# Reading a nanobody interface, one mutation at a time

The target is a bacterial long-chain-fatty-acid-CoA ligase, possibly just one domain of it.

Target: MEEFLHQHQTIKEVQVIGVPDQKYGEEVMAWIILKDGVQVSEDELKAYCKGQIATYKIPKYWKFVSEFPTTVTGKVRKVEMRDISAKELGLTQRK

Starting nanobody, numbered straight along the chain: QVQLQESGGGLVQAGGSLRLSCAASGTISKFAMLGWYRQAPGKEREFVATILSSGVTDYADSVKGRFTISRDNAKNTVYLQMNSLKPEDTAVYYCAVVEPGDDGEMYWGQGTQVTVSS

In silico complex, binder last:
């Protein structure tokens, strides 16, 4: 998924994470950094995916950001991204 | 429900040009994406060009600089201008549109044949 989304000319960086889901335990979420000066919507990018990949592979949740949380060495912190997203979306783990 | 009809295909010599048109039965400004795809014999259907509702375009690497997608919302028509055609561009070309939203449908045209001879 990340490799595919990186191909779109509007996307600077993308990271795909798992987030909590009450029914299935986890769902797929994309964090997107757009290139400077670009304005595209979640619906537009989802439509781009639908024409080229199976619908079930398309991330359910999307977040547009200016930067990713990183370690001091510059590595992306996916656990932190999951925690931020779960809090913002009100997602809870299945009991 | 939308119906799409492609036209403008045909036989052309290498180096030539064609302009494909896709007439839609409904209002195209409501779709999140309009696009052109193609399928050559024995190959899977591949992405050629898209135009998003924002006006942003994207192209397959094999056609960049040679093909241009555009639209005319007043005429409910999507275009693909194809220049500097090569034999490897020979395929059936399909237009497609995608509704916005998670449950948005994708609609396909019937296809138009483009044949590029050497």
């Amino acid at each position: 998924m990340e490799e595919f989304l990186h191909q779109h000319q509007t996307i600077k960086e993308v990271q795909v994470i798992g987030v909590p889901d009450q029914k299935y335990g986890e769902e797929v979420m994309a964090w997107i950094i757009l290139k400077d000066g670009v304005q595209v919507s979640e619906d537009e990018l989802k439509a781009y995916c639908k024409g080229q990949i199976a619908t079930y592979k398309i991330p359910k949740y999307w977040k547009f950001v200016s930067e990713f949380p990183t370690t001091v060495t510059g590595k992306v912190r996916k656990v932190e991204m999951r925690d931020i997203s779960a809090k913002e979306l009100g997602l809870t783990q299945r009991k | 429900q939308v119906q799409l009809q492609e036209s403008g295909g045909g036989l052309v010599q290498a180096g030539g040009s064609l302009r494909l048109s896709c007439a839609a039965s409904g209002t195209i400004s409501k779709f999140a994406m309009l696009g052109w795809y193609r399928q050559a014999p024995g190959k899977e259907r591949e992405f050629v060009a898209t135009i998003l509702s924002s006006g942003v375009t994207d192209y397959a690497d094999s056609v960049k600089g040679r093909f241009t997608i555009s639209r005319d919302n007043a005429k409910n028509t999507v275009y693909l201008q194809m220049n500097s055609l090569k034999p490897e561009d020979t395929a059936v070309y399909y237009c497609a549109v995608v509704e916005p939203g998670d449950d948005g449908e994708m609609y396909w045209g019937q296809g138009t044949q483009v044949t590029v001879s050497s």

Every structure here, and every change in binding, is a model's prediction; none of it has been measured in the lab.

## S54P

The starting design is the first incumbent. In its CDR2 loop, binder residue S54 holds target residue E44 twice, with one hydrogen bond from its backbone and one from its side chain. What happens if S54 becomes proline?

The round ends in a predicted loss, and the incumbent stays. The model does not place P54 reliably, so its new contacts can't be read. Proline's side chain is nonpolar, so it probably cannot replace the serine side chain's bond to E44.

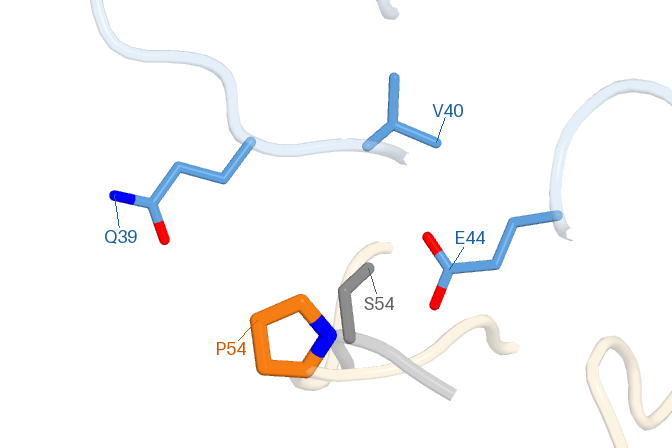
S54P in close-up, with the old side chain gray, the new one orange and target residues Q39, V40 and E44 blue. Dashes in these pictures mark polar contacts in a single prediction; the discussion ignores those that don't recur across predictions.

## L52F, T57I and D58N

Three CDR2 mutations now arrive together. L52 rests against E44, T57 makes a backbone hydrogen bond to Q9, and D58 sits against H8 while hydrogen-bonding to Y48. Can a larger aromatic, a greasier side chain and the loss of a negative charge improve on that?

Predicted binding is reduced, so none of the three is kept. No new side chain has a dependable position, and the round alone can't say which mutation does the harm.

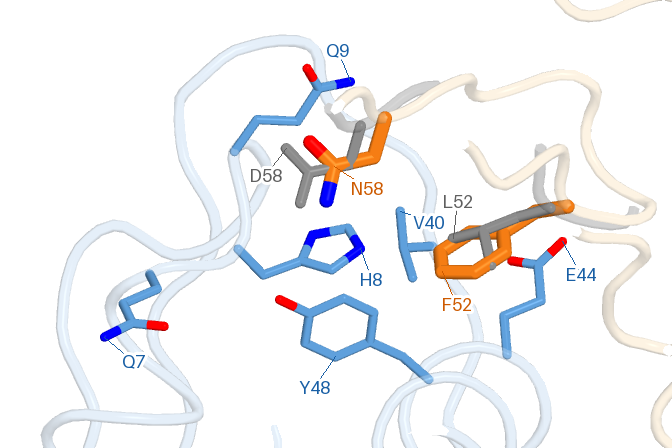
L52F and D58N in close-up, with target residues including H8, Q9, E44 and Y48.

## L52F

What if L52F is made alone, with T57 and D58 left as they were? The leucine being replaced touches E44.

Again the result is a predicted loss, and L52 remains. This shows that L52F is unfavorable by itself, though not that it explains the whole of the previous result. The pose of F52 is uncertain; phenylalanine's greater bulk may simply suit this spot poorly.

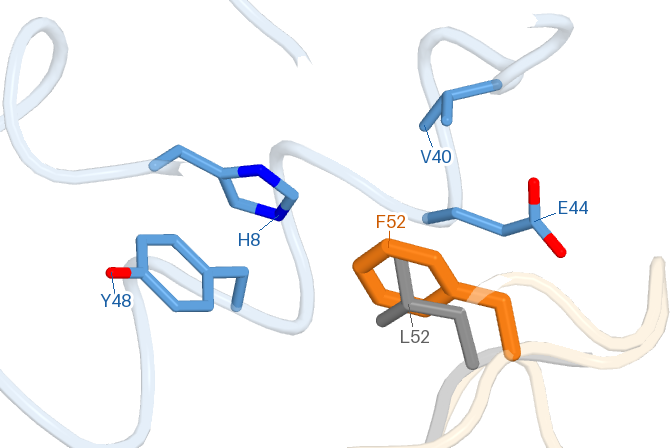
L52F in close-up, with target residues H8, V40, E44 and Y48.

## S53N, D58F and G104F

S53 bonds to E44 through both backbone and side chain, D58 touches H8 and hydrogen-bonds to Y48, and G104, in CDR3, offers a backbone hydrogen bond to K50. Would an asparagine and two phenylalanines do better?

The model predicts a large loss, and the incumbent is unchanged. None of the new residues is placed with confidence. Two bulky aromatics may be hard to fit, especially where glycine had no side chain at all, but the three effects can't be separated.

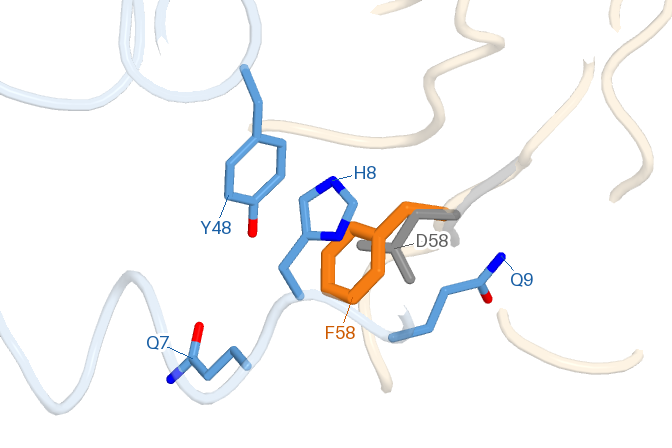
D58F in close-up, with target residues Q7, H8, Q9 and Y48.

## T50M, P100N and M106Y

T50 has only slight contact with Y48. P100 lies against D43, and M106 covers K50 and G51. How does the interface respond when all three change, two of them in CDR3?

Predicted binding is much reduced, and all three mutations are dropped. With no trustworthy placement for the new side chains, the contacts don't explain the fall or single out a culprit.

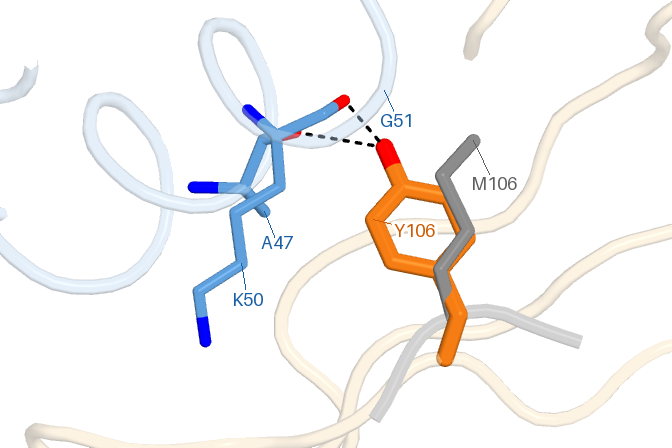
M106Y in close-up, with target residues A47, K50 and G51.

## V56Y

V56 sits in CDR2 against a loop of the target, touching Q9, T10 and V40. Tyrosine is larger, and it adds a hydroxyl to an aromatic ring. Is that useful here?

This round brings a predicted gain, and V56Y becomes part of the incumbent. Y56 keeps all three contacts, adds V38, and its side chain hydrogen-bonds to the backbone of Q39. Framework residue F47 loses its contact with Y48. The likely benefit is that tyrosine offers both a broad surface and a polar group.

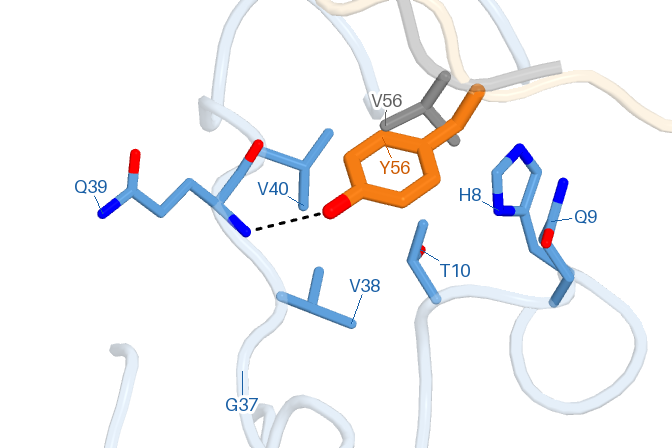
V56Y in close-up, with target residues including Q9, T10, V38, Q39 and V40.

## S53R

With Y56 in place, S53 still makes its backbone and side-chain hydrogen bonds to E44. The target has another acid close by, D43. What would a long, positively charged arginine do?

Predicted binding is improved, and R53 joins Y56 in the incumbent. R53 forms a salt bridge with D43, hydrogen-bonds to S41, and keeps both its backbone bond and its contact with E44. A32 now reaches D43 and E44 too, while P100 loses D43 and the backbones of G101 and D102 lose K50. Opposite charges plausibly account for the gain.

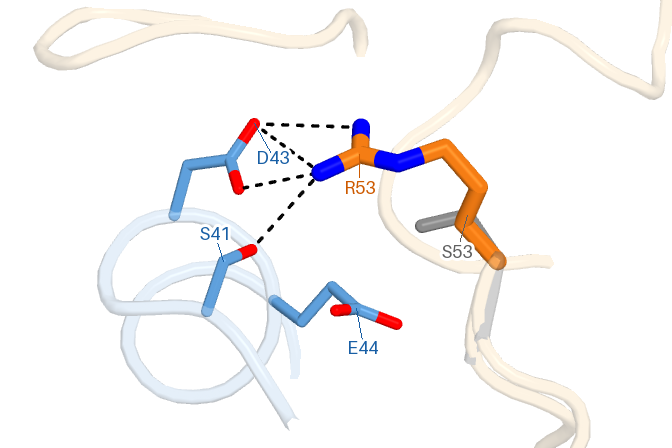
S53R in close-up, with target residues S41, D43 and E44.

## L52K

If a positive charge works at 53, might it also work next door? L52 touches the same acidic E44, and here it becomes lysine.

The answer is a large predicted loss, and L52 stays. The lysine has no reliable pose. A nearby acid evidently isn't enough: this position seems to suit a greasy side chain, and a charged one probably fits it badly.

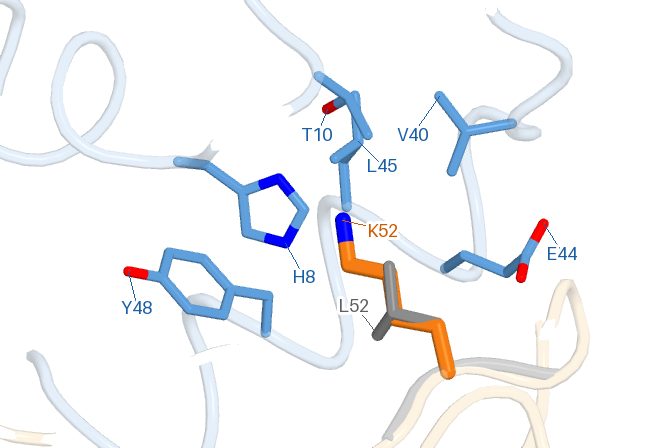
L52K in close-up, with the variant laid onto the earlier design's pose and target residues including V40, E44 and Y48.

## S54N

S54 still bonds to E44 through both backbone and side chain. Asparagine is also polar, and slightly larger. Is polarity all that this position needs?

It seems not: the round gives a predicted loss, and S54 is retained. N54 keeps the backbone bond to E44, touches that residue, and gains a side-chain bond to the backbone of Q39. Yet its side-chain bond to E44 is gone, and Y56 loses its own bond to the Q39 backbone. Those losses may outweigh new contacts elsewhere, including a bond from Y37 to the backbone of G51.

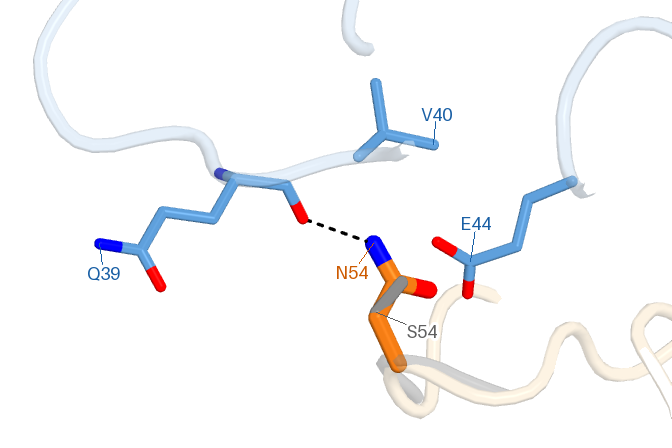
S54N in close-up, with target residues Q39, V40 and E44.

## S54H, T57P and D102N

Here S54, with its two bonds to E44, becomes histidine. T57, with its backbone bond to Q9, becomes proline. D102, in CDR3, becomes asparagine; it has a salt bridge with K46 but also sits near E42, which carries the same negative charge. Does the exchange pay?

There is a predicted gain, and all three mutations enter the incumbent. H54 keeps both bonds to E44 and adds contact with Q39. P57 preserves the backbone bond to Q9. N102 gives up the salt bridge but now touches and hydrogen-bonds to E42, perhaps because the repulsion is gone. The credit belongs to the set, not to any one member.

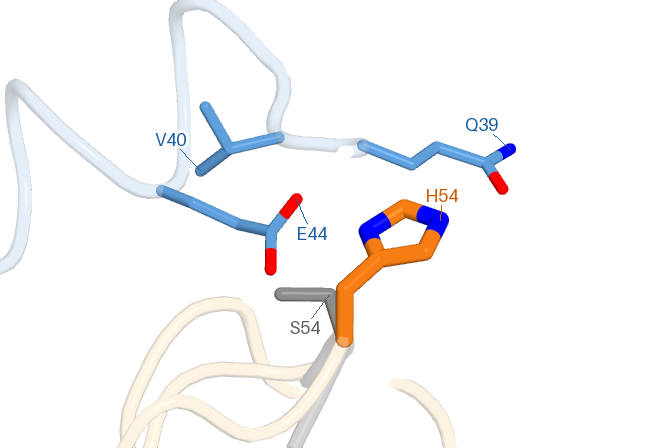
S54H in close-up, with target residues Q39, V40 and E44.

## R53I, V98R and D103G

R53 now has salt bridges with both D43 and E44, along with its bond to S41. V98 rests on A47, and D103 only grazes K50. What follows if the arginine turns greasy, the valine turns positive and the aspartate becomes glycine?

A large predicted loss follows, and the incumbent holds. The new residues have no dependable pose. Isoleucine cannot form salt bridges, which probably contributes, but the other two changes may matter as well.

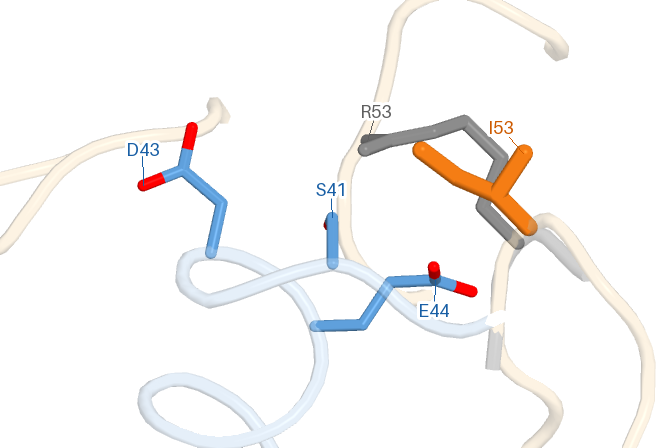
R53I in close-up, with target residues S41, D43 and E44.

## L52F, H54S and V98T

L52 touches E44, H54 contacts Q39 and bonds twice to E44, and V98 lies on A47. Could phenylalanine at 52 succeed in this altered setting, alongside serine at 54 and threonine at 98?

Predicted binding drops sharply, and all three mutations are left behind. The model gives no clear view of the new side chains. L52F was unfavorable alone in the starting design, so it is a reasonable suspect, but this round doesn't prove it.

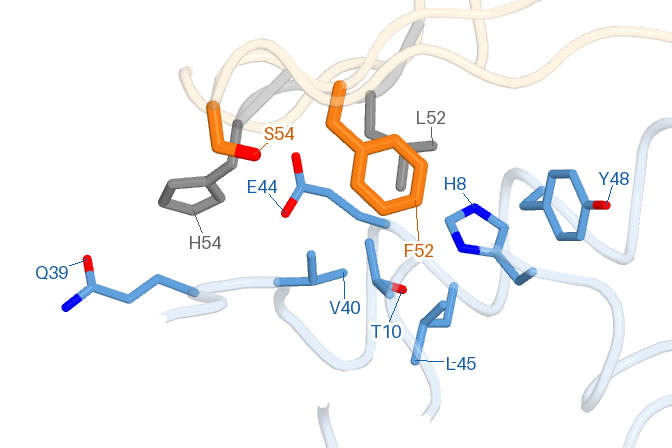
L52F and H54S in close-up, with target residues including Q39, V40, E44 and Y48.

## H54S, D58S and E105I

H54 bonds to E44 and touches Q39. D58 now has only faint contact with Q9 and Y48, and E105 has little more with K50. Does returning 54 to serine, while also changing 58 and 105, undo anything?

Predicted binding is essentially unchanged, and the incumbent stays. S54 retains both bonds to E44 but loses Q39. S58 hydrogen-bonds to H8 and touches Y48, whereas I105 makes no steady contact. Y56 loses its two hydrogen bonds, to Q9 and to the Q39 backbone. Gains and losses may be offsetting each other.

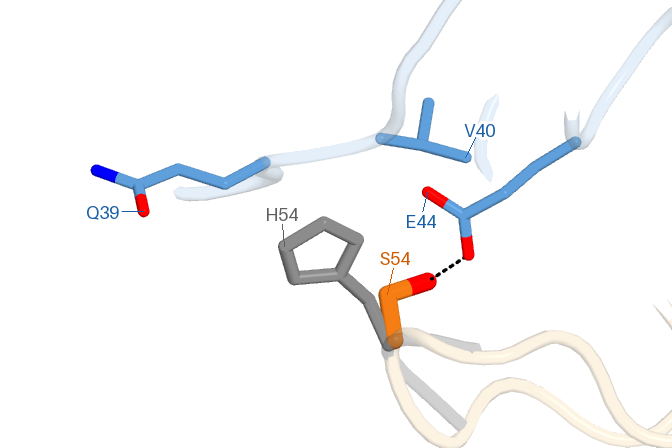
H54S in close-up, with target residues Q39, V40 and E44.

## G101P

G101 contributes a backbone hydrogen bond to D43. Can proline, a more rigid residue, stand in its place?

The model predicts a loss, so G101 remains. P101 has no steady contact with the target, and N102 no longer rests against E42. Y37 gains a bond to the backbone of G51, but that does not rescue the design. Losing the D43 bond is the likeliest reason.

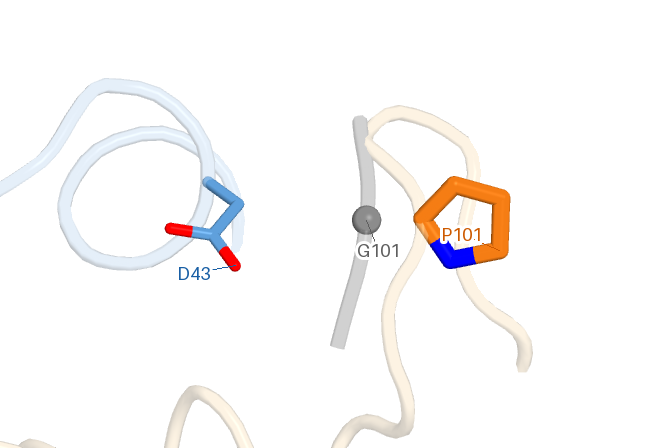
G101P in close-up, with target residue D43.

## T50K, Y56F and V98L

T50 scarcely meets Y48. Y56 touches Q9, T10 and V38 and bonds to the backbone of Q39, while V98 sits on A47. What if lysine, phenylalanine and leucine replace them?

This is a large predicted loss, and nothing carries forward. K50 actually gains bonds to the backbones of A47, Y48 and K50 of the target, and L98 adds contact with that same target lysine. F56 still touches H8, Q9 and T10, but without a hydroxyl it cannot keep the Q39 bond. That may hurt, though the mutations are not separated.

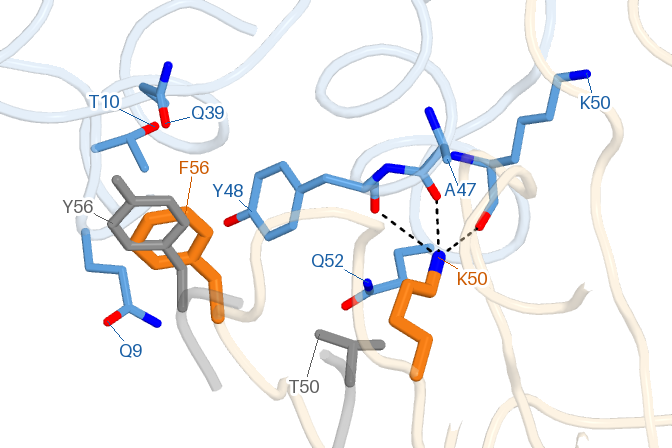
Y56F and T50K in close-up, with target residues including Q9, Q39, A47, Y48 and K50.

## P57I

P57 bonds to Q9 through its backbone. Does the proline itself matter, or would isoleucine serve?

Predicted binding is unchanged, and P57 is kept. I57 makes the same backbone bond, which may be why the swap costs so little. Around it, H54 gains a bond to the Q39 backbone, while R53 loses its salt bridge with E44.

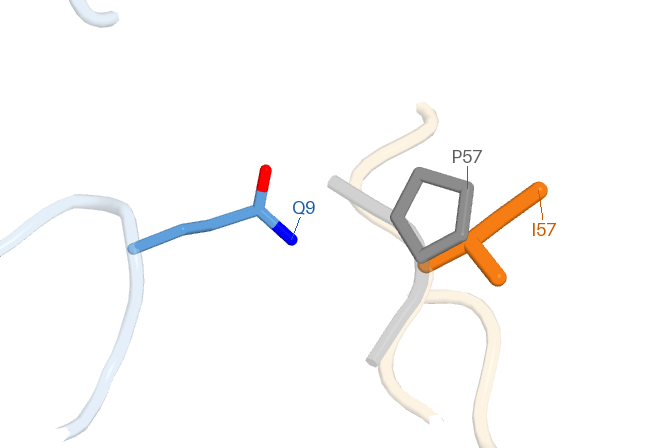
P57I in close-up, with target residue Q9.

## The final design

The last incumbent carries S53R, S54H, V56Y, T57P and D102N, and it shows a large predicted gain over the starting nanobody. Confidence in its modelled interface is only moderate.

Final nanobody: QVQLQESGGGLVQAGGSLRLSCAASGTISKFAMLGWYRQAPGKEREFVATILRHGYPDYADSVKGRFTISRDNAKNTVYLQMNSLKPEDTAVYYCAVVEPGNDGEMYWGQGTQVTVSS

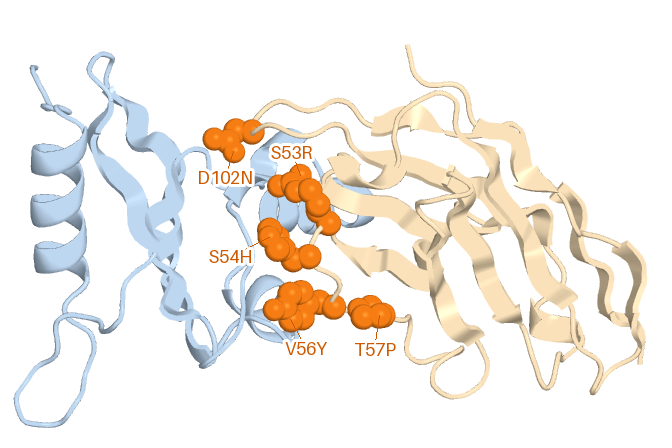
The whole final complex, with the target pale blue, the binder pale orange and the side chains that differ from the start as orange spheres.

## What this target wants from a binder

The predictions favor a CDR2 matched closely to the target's acidic patch and the loop beside it. At 53, a long positive side chain suits D43 and E44; arginine is a gain by itself. At 54, a side chain that keeps its own bond to E44 looks best: serine and histidine do so, while asparagine and proline each fare worse alone. At 56, tyrosine is favored for its contacts with Q9, T10 and V38 and its bond to Q39.

Position 52 calls for leucine. Phenylalanine and lysine each lose when tested alone, so both added bulk and charge are best avoided there. Position 57 is more forgiving, provided its backbone still reaches Q9.

In CDR3, G101 is better left as glycine, and asparagine at 102 is compatible with E42, although its own share of the gain is unknown. V98, G104 and M106 also line the modelled interface. Changes there appear only within losing combinations, so keeping them is the cautious choice, not a proven rule.